# Side-chain swaps in a minibinder against phage tail tube protein FII

The target is phage tail tube protein FII, a building block of the tail through which a phage delivers its DNA. The chain used here may represent a single domain.

Target sequence: MNQVPEKLISFRVYEDGNDLLGVADVELPSLEAMTDTVKGAGIAGEVDSPVLGHYESMTVKLNWRTVVKSTVHLAQPKTHNLTLRGANQVYNAGTGEYKVASTKVTLRCIPKTTELGKFDVGTTGDAANEFEVIYINMTIDGKEVLEIDKYNYICKINGKDYLKDVRTALGL

The site lies mostly on β-strands, with some neighboring loop residues. The binder is a helical protein of 82 residues.

Starting binder: GPDEMFEEYLEKVEKLLKEGDLVGAMFESWEVLDKLAKEAKEKGSERAIELMEEATEVMKEKYGLSEEGAESILKDYLEQVQ

Backbone model:
Amino acid sequence: MNQVPEKLISFRVYEDGNDLLGVADVELPSLEAMTDTVKGAGIAGEVDSPVLGHYESMTVKLNWRTVVKSTVHLAQPKTHNLTLRGANQVYNAGTGEYKVASTKVTLRCIPKTTELGKFDVGTTGDAANEFEVIYINMTIDGKEVLEIDKYNYICKINGKDYLKDVRTALGL
Amino acid sequence: GPDEMFEEYLEKVEKLLKEGDLVGAMFESWEVLDKLAKEAKEKGSERAIELMEEATEVMKEKYGLSEEGAESILKDYLEQVQ
Repeated sequence: MNQVPEKLISFRVYEDGNDLLGVADVELPSLEAMTDTVKGAGIAGEVDSPVLGHYESMTVKLNWRTVVKSTVHLAQPKTHNLTLRGANQVYNAGTGEYKVASTKVTLRCIPKTTELGKFDVGTTGDAANEFEVIYINMTIDGKEVLEIDKYNYICKINGKDYLKDVRTALGL
Repeated sequence: GPDEMFEEYLEKVEKLLKEGDLVGAMFESWEVLDKLAKEAKEKGSERAIELMEEATEVMKEKYGLSEEGAESILKDYLEQVQ
């Protein structure tokens, strides 16, 4: 692949198709593999071995320029469906041309922490919504590159399904 | 109406492309698609649907968005109309 990203991604955030105006930035989840500690004969210590396809708690955080109605709405104790649409300019070193690459992230989220910020006139607020992520799908230029669904035992990375055998064993 | 929304979009895109702001132009594409999809859903406007298709052609021709990327975006917006 001869493309090199040259500009920072710009994005829009939606809940169920409704644009969430006022979001300043989004902190996407870190994918931290769960580990299992290996001990035994012939090993002088411990080795933390990843449990493939299983991840620690995943969180997403929306940081707001100021508190708005949507900030409070997203605190409701229910599942929220979030969609992020991002774009970045890419430079193709082989052709010398600039073009746009698009990214879509779909999240199913449960509220975790809502920070309402401060009553301080004329400044950017410290408002934020933090969620536990139970589903994430990432698509780049129309092609799925990541899908994790913790409740349905799905972990797909670039088309490879890492939990297929687990689902079969569970009758899923 | 839909034609006025699209004409305004094209004017904004032309200005942004002259400035070399492809990401800004993509923002305008999502903005017009949001408006056209709403128009198509709320008023049954077939013209809005046609212009949604035209907007995805602009993304491919003017911004170099891939066929797969443009098709994915159009599919997402058409699903909202239903």

All structures and binding effects described here are computed, and none has been measured.

At the start, the binder's helix 2 lies across the target's Ser10–Tyr14 and Arg85–Gln89 stretches. Helix 3 and the following loop meet target Val100, while helix 4 reaches target Arg85, Lys104, Asp141 and Lys143. Swaps always refer to the binder. Each trial is made from, and compared with, the best design so far, called the parent.

## Trial 1: p.Leu22Asn

The p.Leu22Asn variant ranks worse, so the parent stays. Leu22, in helix 2, nestles among target Gln89, Tyr98, Lys99 and Val100. With asparagine, the binder cannot be placed reliably. A polar amide is probably a poor substitute for leucine against these largely nonpolar surfaces.

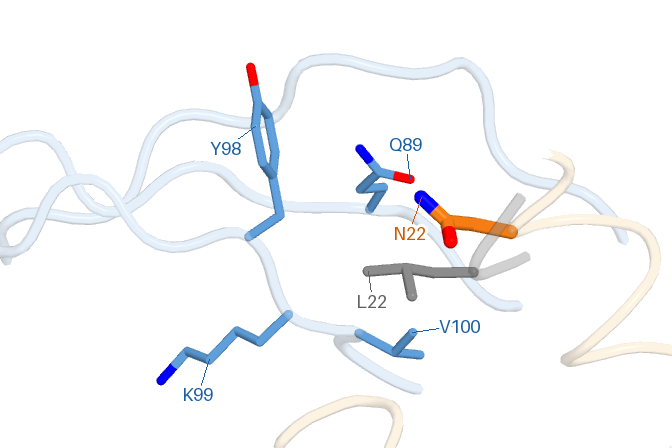
The p.Leu22Asn variant is laid onto the parent's pose near target Gln89, Tyr98, Lys99 and Val100, with the old side chain gray, the new one orange and target residues blue. Throughout, dashed lines are the polar contacts of just the one model drawn; the discussion ignores those that don't recur across predictions.

## Trial 2: p.Phe27Met

The swap p.Phe27Met is predicted to be helpful and is carried forward. In helix 2, phenylalanine covers target Ser10, Phe11 and Arg12, whereas methionine touches only Ser10 and Phe11. Binder Asp34 gains a salt bridge to target Arg85, while binder Leu22 and Trp30 lose touch with target Val100 and Ala87, respectively. A flexible chain may suit this particular parent, but these mixed changes offer no clear explanation.

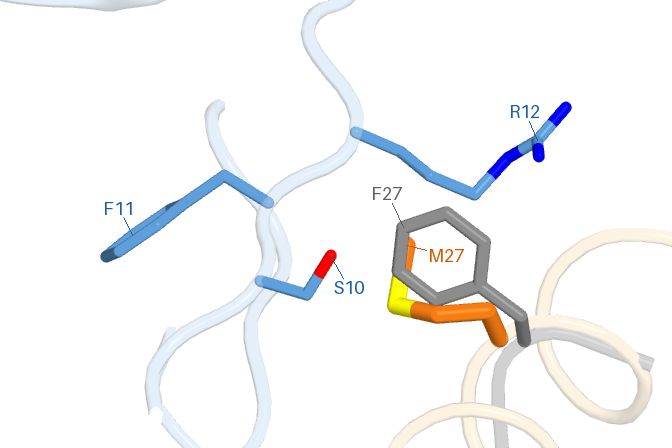
The p.Phe27Met swap is shown beside target Ser10, Phe11 and Arg12.

## Trial 3: p.Met26Arg

With p.Met26Arg, the design is expected to be a much weaker binder, and the swap is dropped. Met26, in helix 2, rests against target Ala87 and Val100. The arginine variant has no dependable placement, plausibly because burying a charge on this hydrophobic patch is costly.

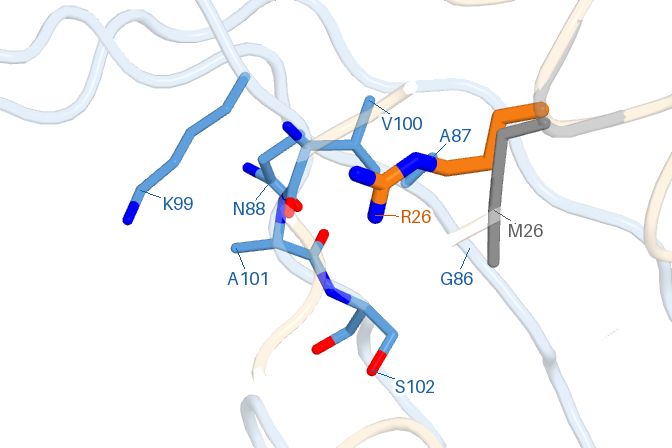
The p.Met26Arg variant is overlaid on the parent's pose near target Gly86–Asn88 and Lys99–Ser102.

## Trial 4: p.Asp34Met and p.Leu65Asp

Together, p.Asp34Met and p.Leu65Asp rank far worse and are discarded. Asp34, in helix 2, forms salt bridges with target Arg12 and Arg85 and a hydrogen bond with Tyr14, despite the like charge of target Asp19 nearby. Binder Leu65, in a loop, lies along target Val100, Ala101 and Ser102. The variant's binding geometry is uncertain. Removing the first site's charge or adding one at the second could each be responsible.

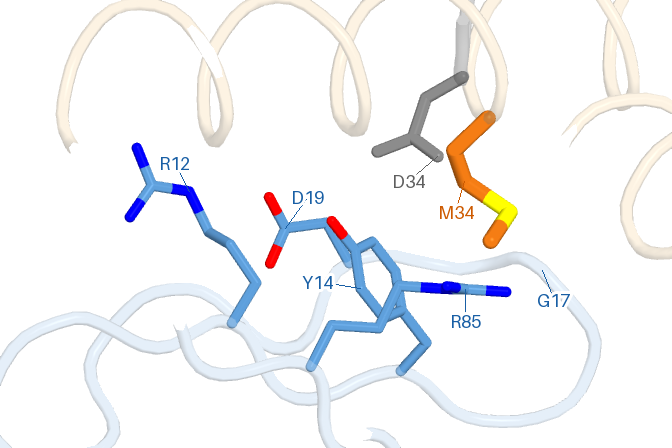
The p.Asp34Met swap is shown with target Arg12, Tyr14, Gly17, Asp19 and Arg85.

## Trial 5: p.Gly69Leu

The prediction for p.Gly69Leu is harmful, so glycine stays. Gly69, in helix 4, only grazes target Ser102, Asp141 and Gly142. Leucine makes fuller contact with Ser102 and Asp141, and binder Val23 and Trp30 gain contact with target Ala87. However, binder Asp34 loses its bridge to target Arg85, and binder Leu65 leaves target Ala101. Bulk at this close approach may shift the whole binder.

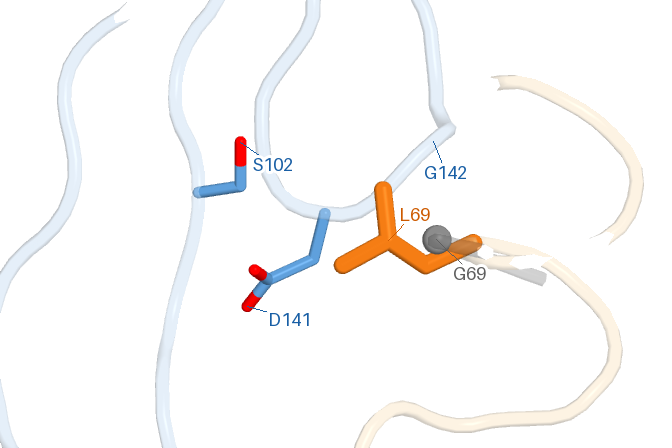
The p.Gly69Leu swap appears next to target Ser102, Asp141 and Gly142.

## Trial 6: p.Gln80Met

The design carrying p.Gln80Met ranks worse and is set aside. Both side chains, near the end of helix 4, merely brush target Arg85. Methionine thus adds hydrophobic surface without a real partner. Binder Leu65 also loses contact with target Val100, but the local contacts do little to explain the decline.

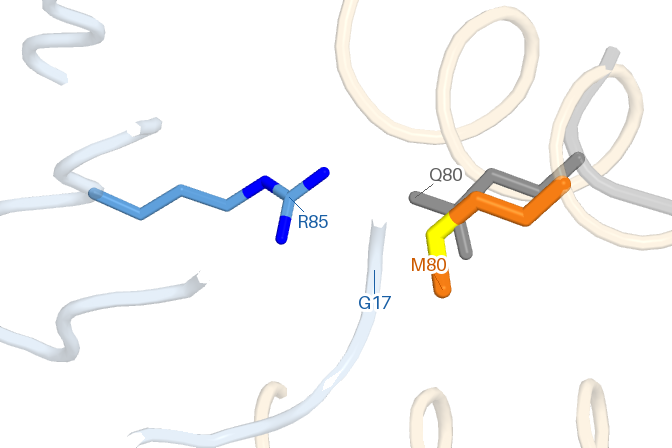
The p.Gln80Met swap is drawn with target Gly17 and Arg85.

## Trial 7: p.Glu68Arg and p.Ser72Tyr

Combining p.Glu68Arg and p.Ser72Tyr gives what is expected to be a stronger binder, which becomes the parent. Both positions are in helix 4. Glu68 pairs with target Lys143; arginine instead forms a salt bridge and a hydrogen bond to the backbone at target Asp141, and touches Gly142. Ser72 scarcely reaches target Thr139 and Gly142, whereas tyrosine lies against both and against Lys104.

Binder Trp30 and Asp76 gain packing with target Ser102 and Lys104, respectively, though binder Asp34 gives up target Arg85. The ring plausibly fills a gap while arginine anchors to the target loop, but this trial cannot divide the credit.

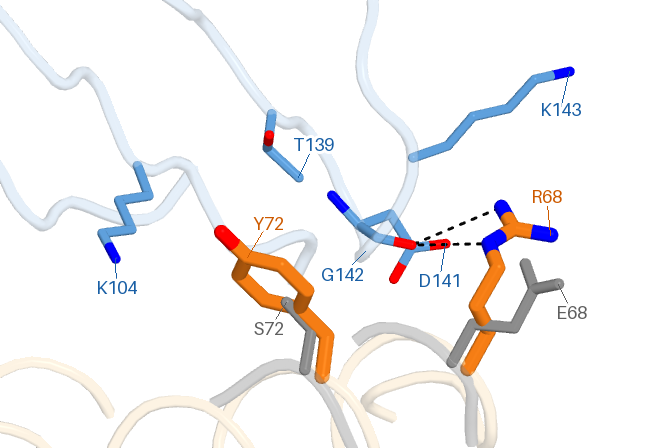
The p.Glu68Arg and p.Ser72Tyr swaps are shown with target Lys104, Thr139 and Asp141–Lys143.

## Trial 8: p.Tyr77Trp

The p.Tyr77Trp swap is predicted to be very harmful and is not kept. Tyr77, in helix 4, both leans on target Arg85 and hydrogen-bonds to it. Tryptophan keeps the packing and also reaches target Tyr14, but the hydrogen bond disappears. The tyrosine hydroxyl appears to be worth more than extra ring area.

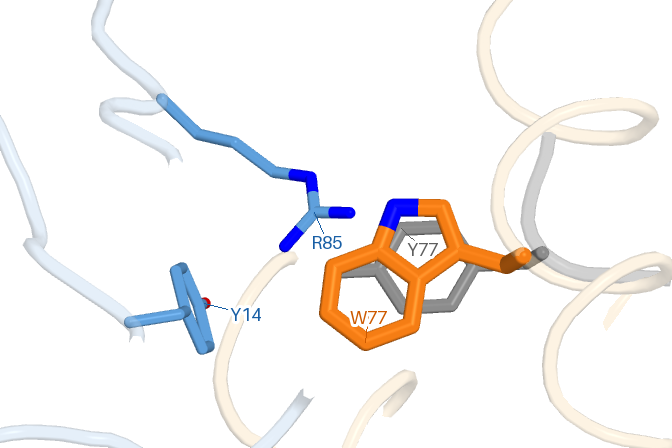
The p.Tyr77Trp swap is seen beside target Tyr14 and Arg85.

## Trial 9: p.Ile73Tyr and p.Asp76Glu

The pair p.Ile73Tyr and p.Asp76Glu ranks far below the parent, which stands. In helix 4, Ile73 makes marginal contact with target Ser102, while Asp76 forms salt bridges with target Arg85 and Lys104. No trustworthy arrangement emerges for the variant. The ring may crowd the interface, or the longer acid may misplace its charge.

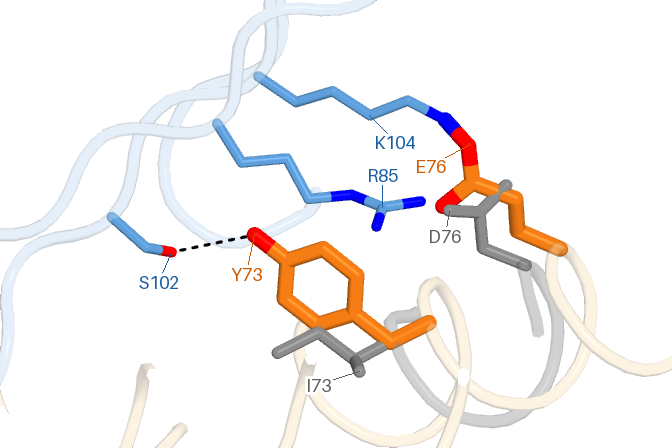
The p.Ile73Tyr and p.Asp76Glu swaps are drawn with target Arg85, Ser102 and Lys104.

## Trial 10: p.Trp30Ile

A weaker binder is expected from p.Trp30Ile, so the parent is unchanged. Trp30, in helix 2, spreads over target Arg12, Arg85, Gly86 and Ser102; isoleucine retains only Arg85. Binder Val23 gains contact with target Ala87 and Asn88, but binder Tyr63 loses its backbone hydrogen bond to target Val100, and binder Leu65 leaves target Val100 and Ala101. A short, branched chain probably cannot cover the surface as a flat ring does.

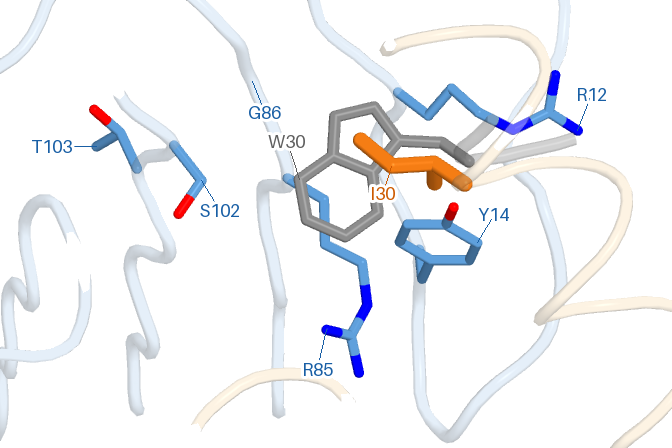
The p.Trp30Ile swap is shown among target Arg12, Tyr14, Arg85, Gly86, Ser102 and Thr103.

## Trial 11: p.Gln80Ser

The swap p.Gln80Ser is predicted to be harmless, but without a gain it is not adopted. Glutamine's faint contact with target Arg85 gives way to no consistent contact at all. Alongside trial 6, this suggests a peripheral position where a polar residue is sufficient.

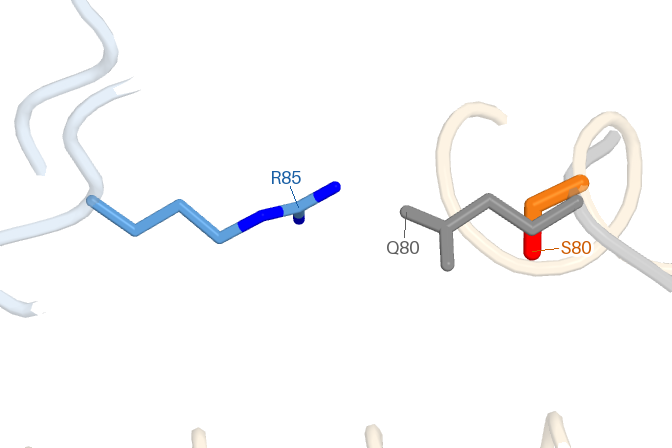
The p.Gln80Ser swap appears with target Arg85.

## Trial 12: p.Met27Gln and p.Glu31Tyr

With p.Met27Gln and p.Glu31Tyr, the design ranks far worse, and neither is kept. In this parent's helix 2, Met27 contacts target Ser10 and Arg12, and Glu31 just reaches target Arg12. The variant's position on the target is unresolved. Lost hydrophobic packing, or a bulky ring replacing an acid near arginine, could account for the drop.

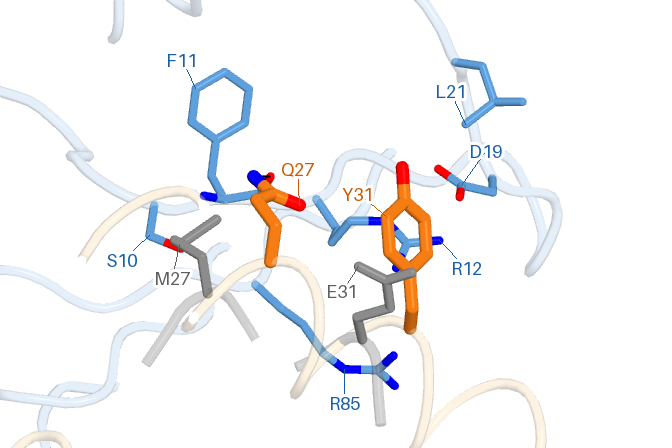
The p.Met27Gln and p.Glu31Tyr swaps are shown with target Ser10–Arg12, Asp19, Leu21 and Arg85.

## Trial 13: p.Trp30Tyr

The p.Trp30Tyr variant ranks better and takes over as parent. Tyrosine keeps tryptophan's contacts with target Arg12, Arg85 and Gly86, gives up Ser102, and adds a hydrogen bond to the Gly86 backbone. Binder Leu22 gains contact with target Val100, and binder Val23 with target Ala87 and Asn88, although binder Arg68 loses its salt bridge to target Asp141. Tyrosine seems to preserve the flat coverage that isoleucine lacks while adding a polar anchor.

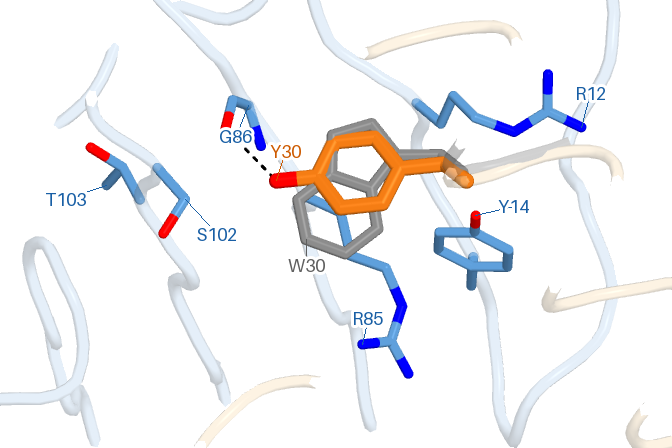
The p.Trp30Tyr swap is shown among target Arg12, Tyr14, Arg85, Gly86, Ser102 and Thr103.

## Trial 14: p.Met26Trp

Introducing p.Met26Trp is predicted to be very harmful, and methionine stays. Met26 fits against target Ala87 and Val100, whereas the tryptophan variant yields no convincing complex. Taken with arginine in trial 3, this suggests limited room: hydrophobicity alone is not enough if the side chain is large and rigid.

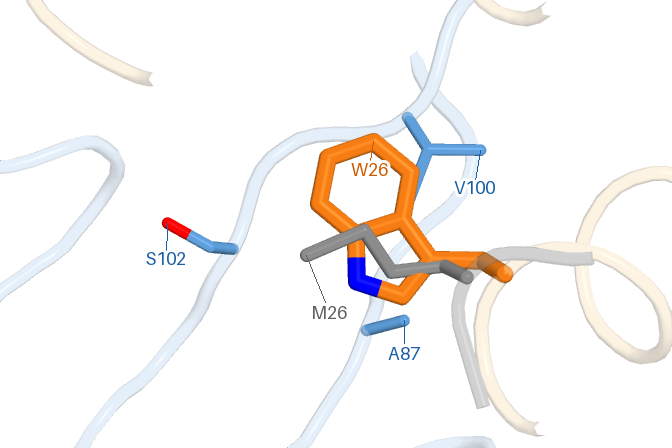
The p.Met26Trp swap is drawn with target Ala87, Val100 and Ser102.

## Trial 15: p.Arg68Lys

The p.Arg68Lys design ranks about level with the parent, which is retained. Arginine hydrogen-bonds to the backbone of target Asp141 and touches Gly142 and Lys143; lysine keeps only Gly142. Binder Ser66 also loses a hydrogen bond to target Asp141, and binder Leu22 its contact with target Val100. Arginine's particular interactions therefore look dispensable, at least while the positive charge remains.

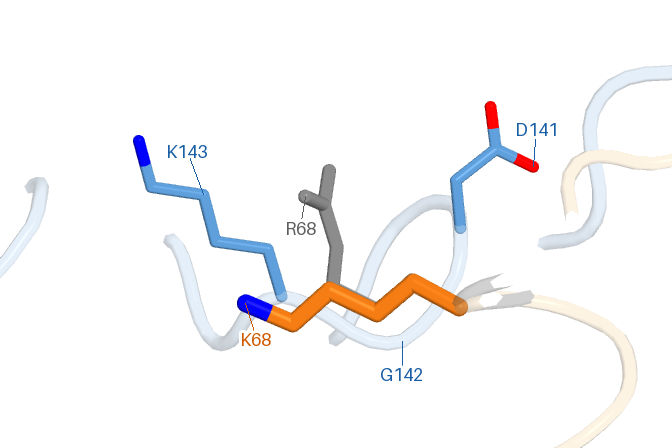
The p.Arg68Lys swap is seen beside target Asp141, Gly142 and Lys143.

## Trial 16: p.Met27Phe

The reversal p.Met27Phe is predicted to be harmless, and methionine remains. Methionine now lies against target Ser10, Gly86 and Ala87, while phenylalanine meets Phe11, Arg12 and Gly86. Either hydrophobic side chain seems to serve, so the advantage in trial 2 may depend on the surrounding residues.

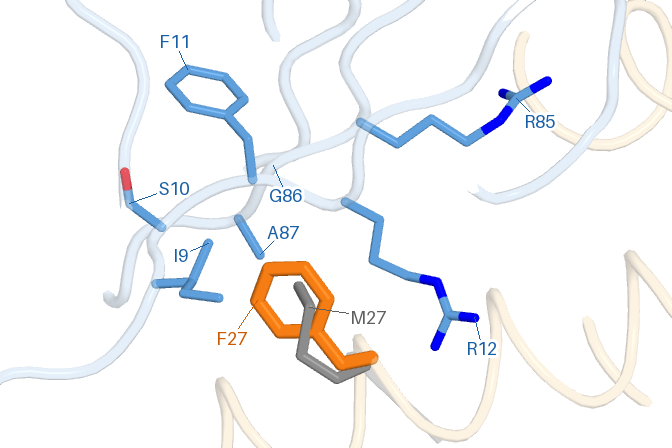
The p.Met27Phe swap is shown with target Ile9–Arg12 and Arg85–Ala87.

## Trial 17: p.Tyr72Val

The design with p.Tyr72Val is expected to be a weaker binder and is dropped. Tyrosine spans target Lys104, Thr139 and Gly142, but valine reaches only Gly142. Binder Arg68 also loses its hydrogen bond to the target Asp141 backbone. The ring's reach appears to matter, which supports a role for Tyr72 in trial 7.

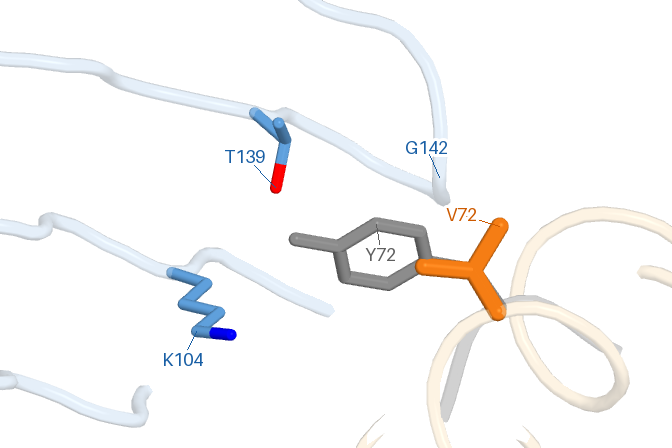
The p.Tyr72Val swap appears beside target Lys104, Thr139 and Gly142.

## Trial 18: p.Gly20Asp and p.Ile73Thr

Made together, p.Gly20Asp and p.Ile73Thr rank far worse, leaving the parent in place. Gly20, in a loop, skims target Gln89, and aspartate finds no lasting partner. At position 73, both side chains make only slight contact with target Ser102. Binder Met27 trades target Ala87 for Arg12. These small changes do not explain so large a drop; either swap might disturb the binder's own fold.

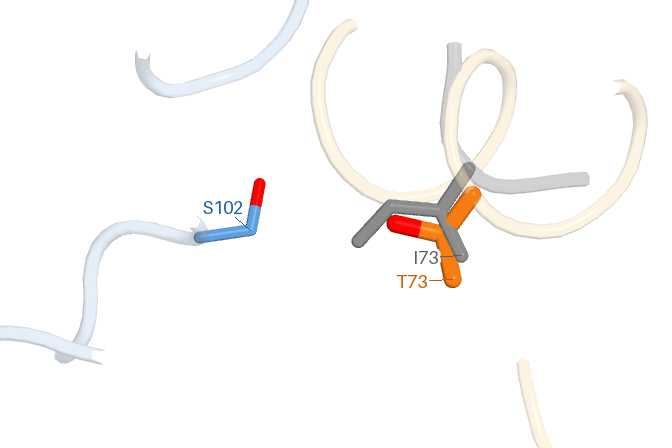
The p.Ile73Thr swap is drawn with target Ser102.

## The final design

The best design is the one from trial 13, carrying p.Phe27Met, p.Trp30Tyr, p.Glu68Arg and p.Ser72Tyr. It ranks far better than the start, and its interface is predicted with confidence.

Final binder: GPDEMFEEYLEKVEKLLKEGDLVGAMMESYEVLDKLAKEAKEKGSERAIELMEEATEVMKEKYGLSERGAEYILKDYLEQVQ

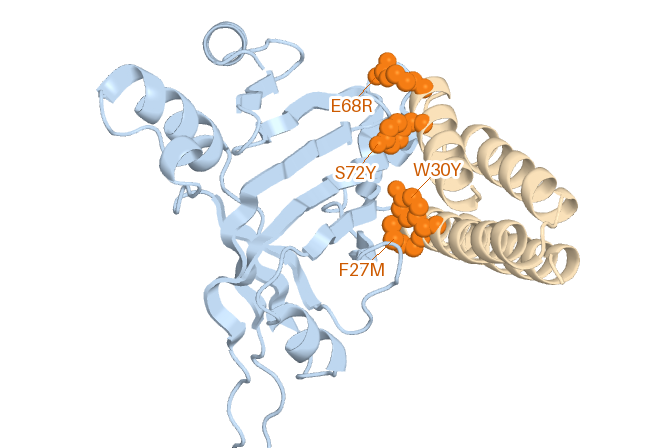
The final complex shows the target in pale blue, the binder in pale orange and side chains that differ from the start as orange spheres.

## What the target wants from a binder

The predictions favor medium-sized hydrophobic side chains around target Ala87, Tyr98 and Val100, notably binder Leu22 and Met26, with Val23 and Leu65 alongside. Binder position 27 accepts methionine or phenylalanine.

They favor tyrosine at three binder positions: 30, which hydrogen-bonds to the target Gly86 backbone; 72, which spans target Lys104, Thr139 and Gly142; and 77, which hydrogen-bonds to target Arg85.

In the final model, binder Glu31 and Asp34 pair with target Arg12, and binder Asp76 with target Arg85 and Lys104, although these acids are only swapped in combinations. Binder Tyr63 and Gly69 make backbone hydrogen bonds to target Val100 and Asp141, respectively. Arginine and lysine serve about equally at binder position 68, as do glutamine and serine at 80.

The predictions argue against a polar residue at binder position 22, charge or bulk at 26, short branched chains at 30 and 72, leucine at 69, tryptophan at 77 and methionine at 80.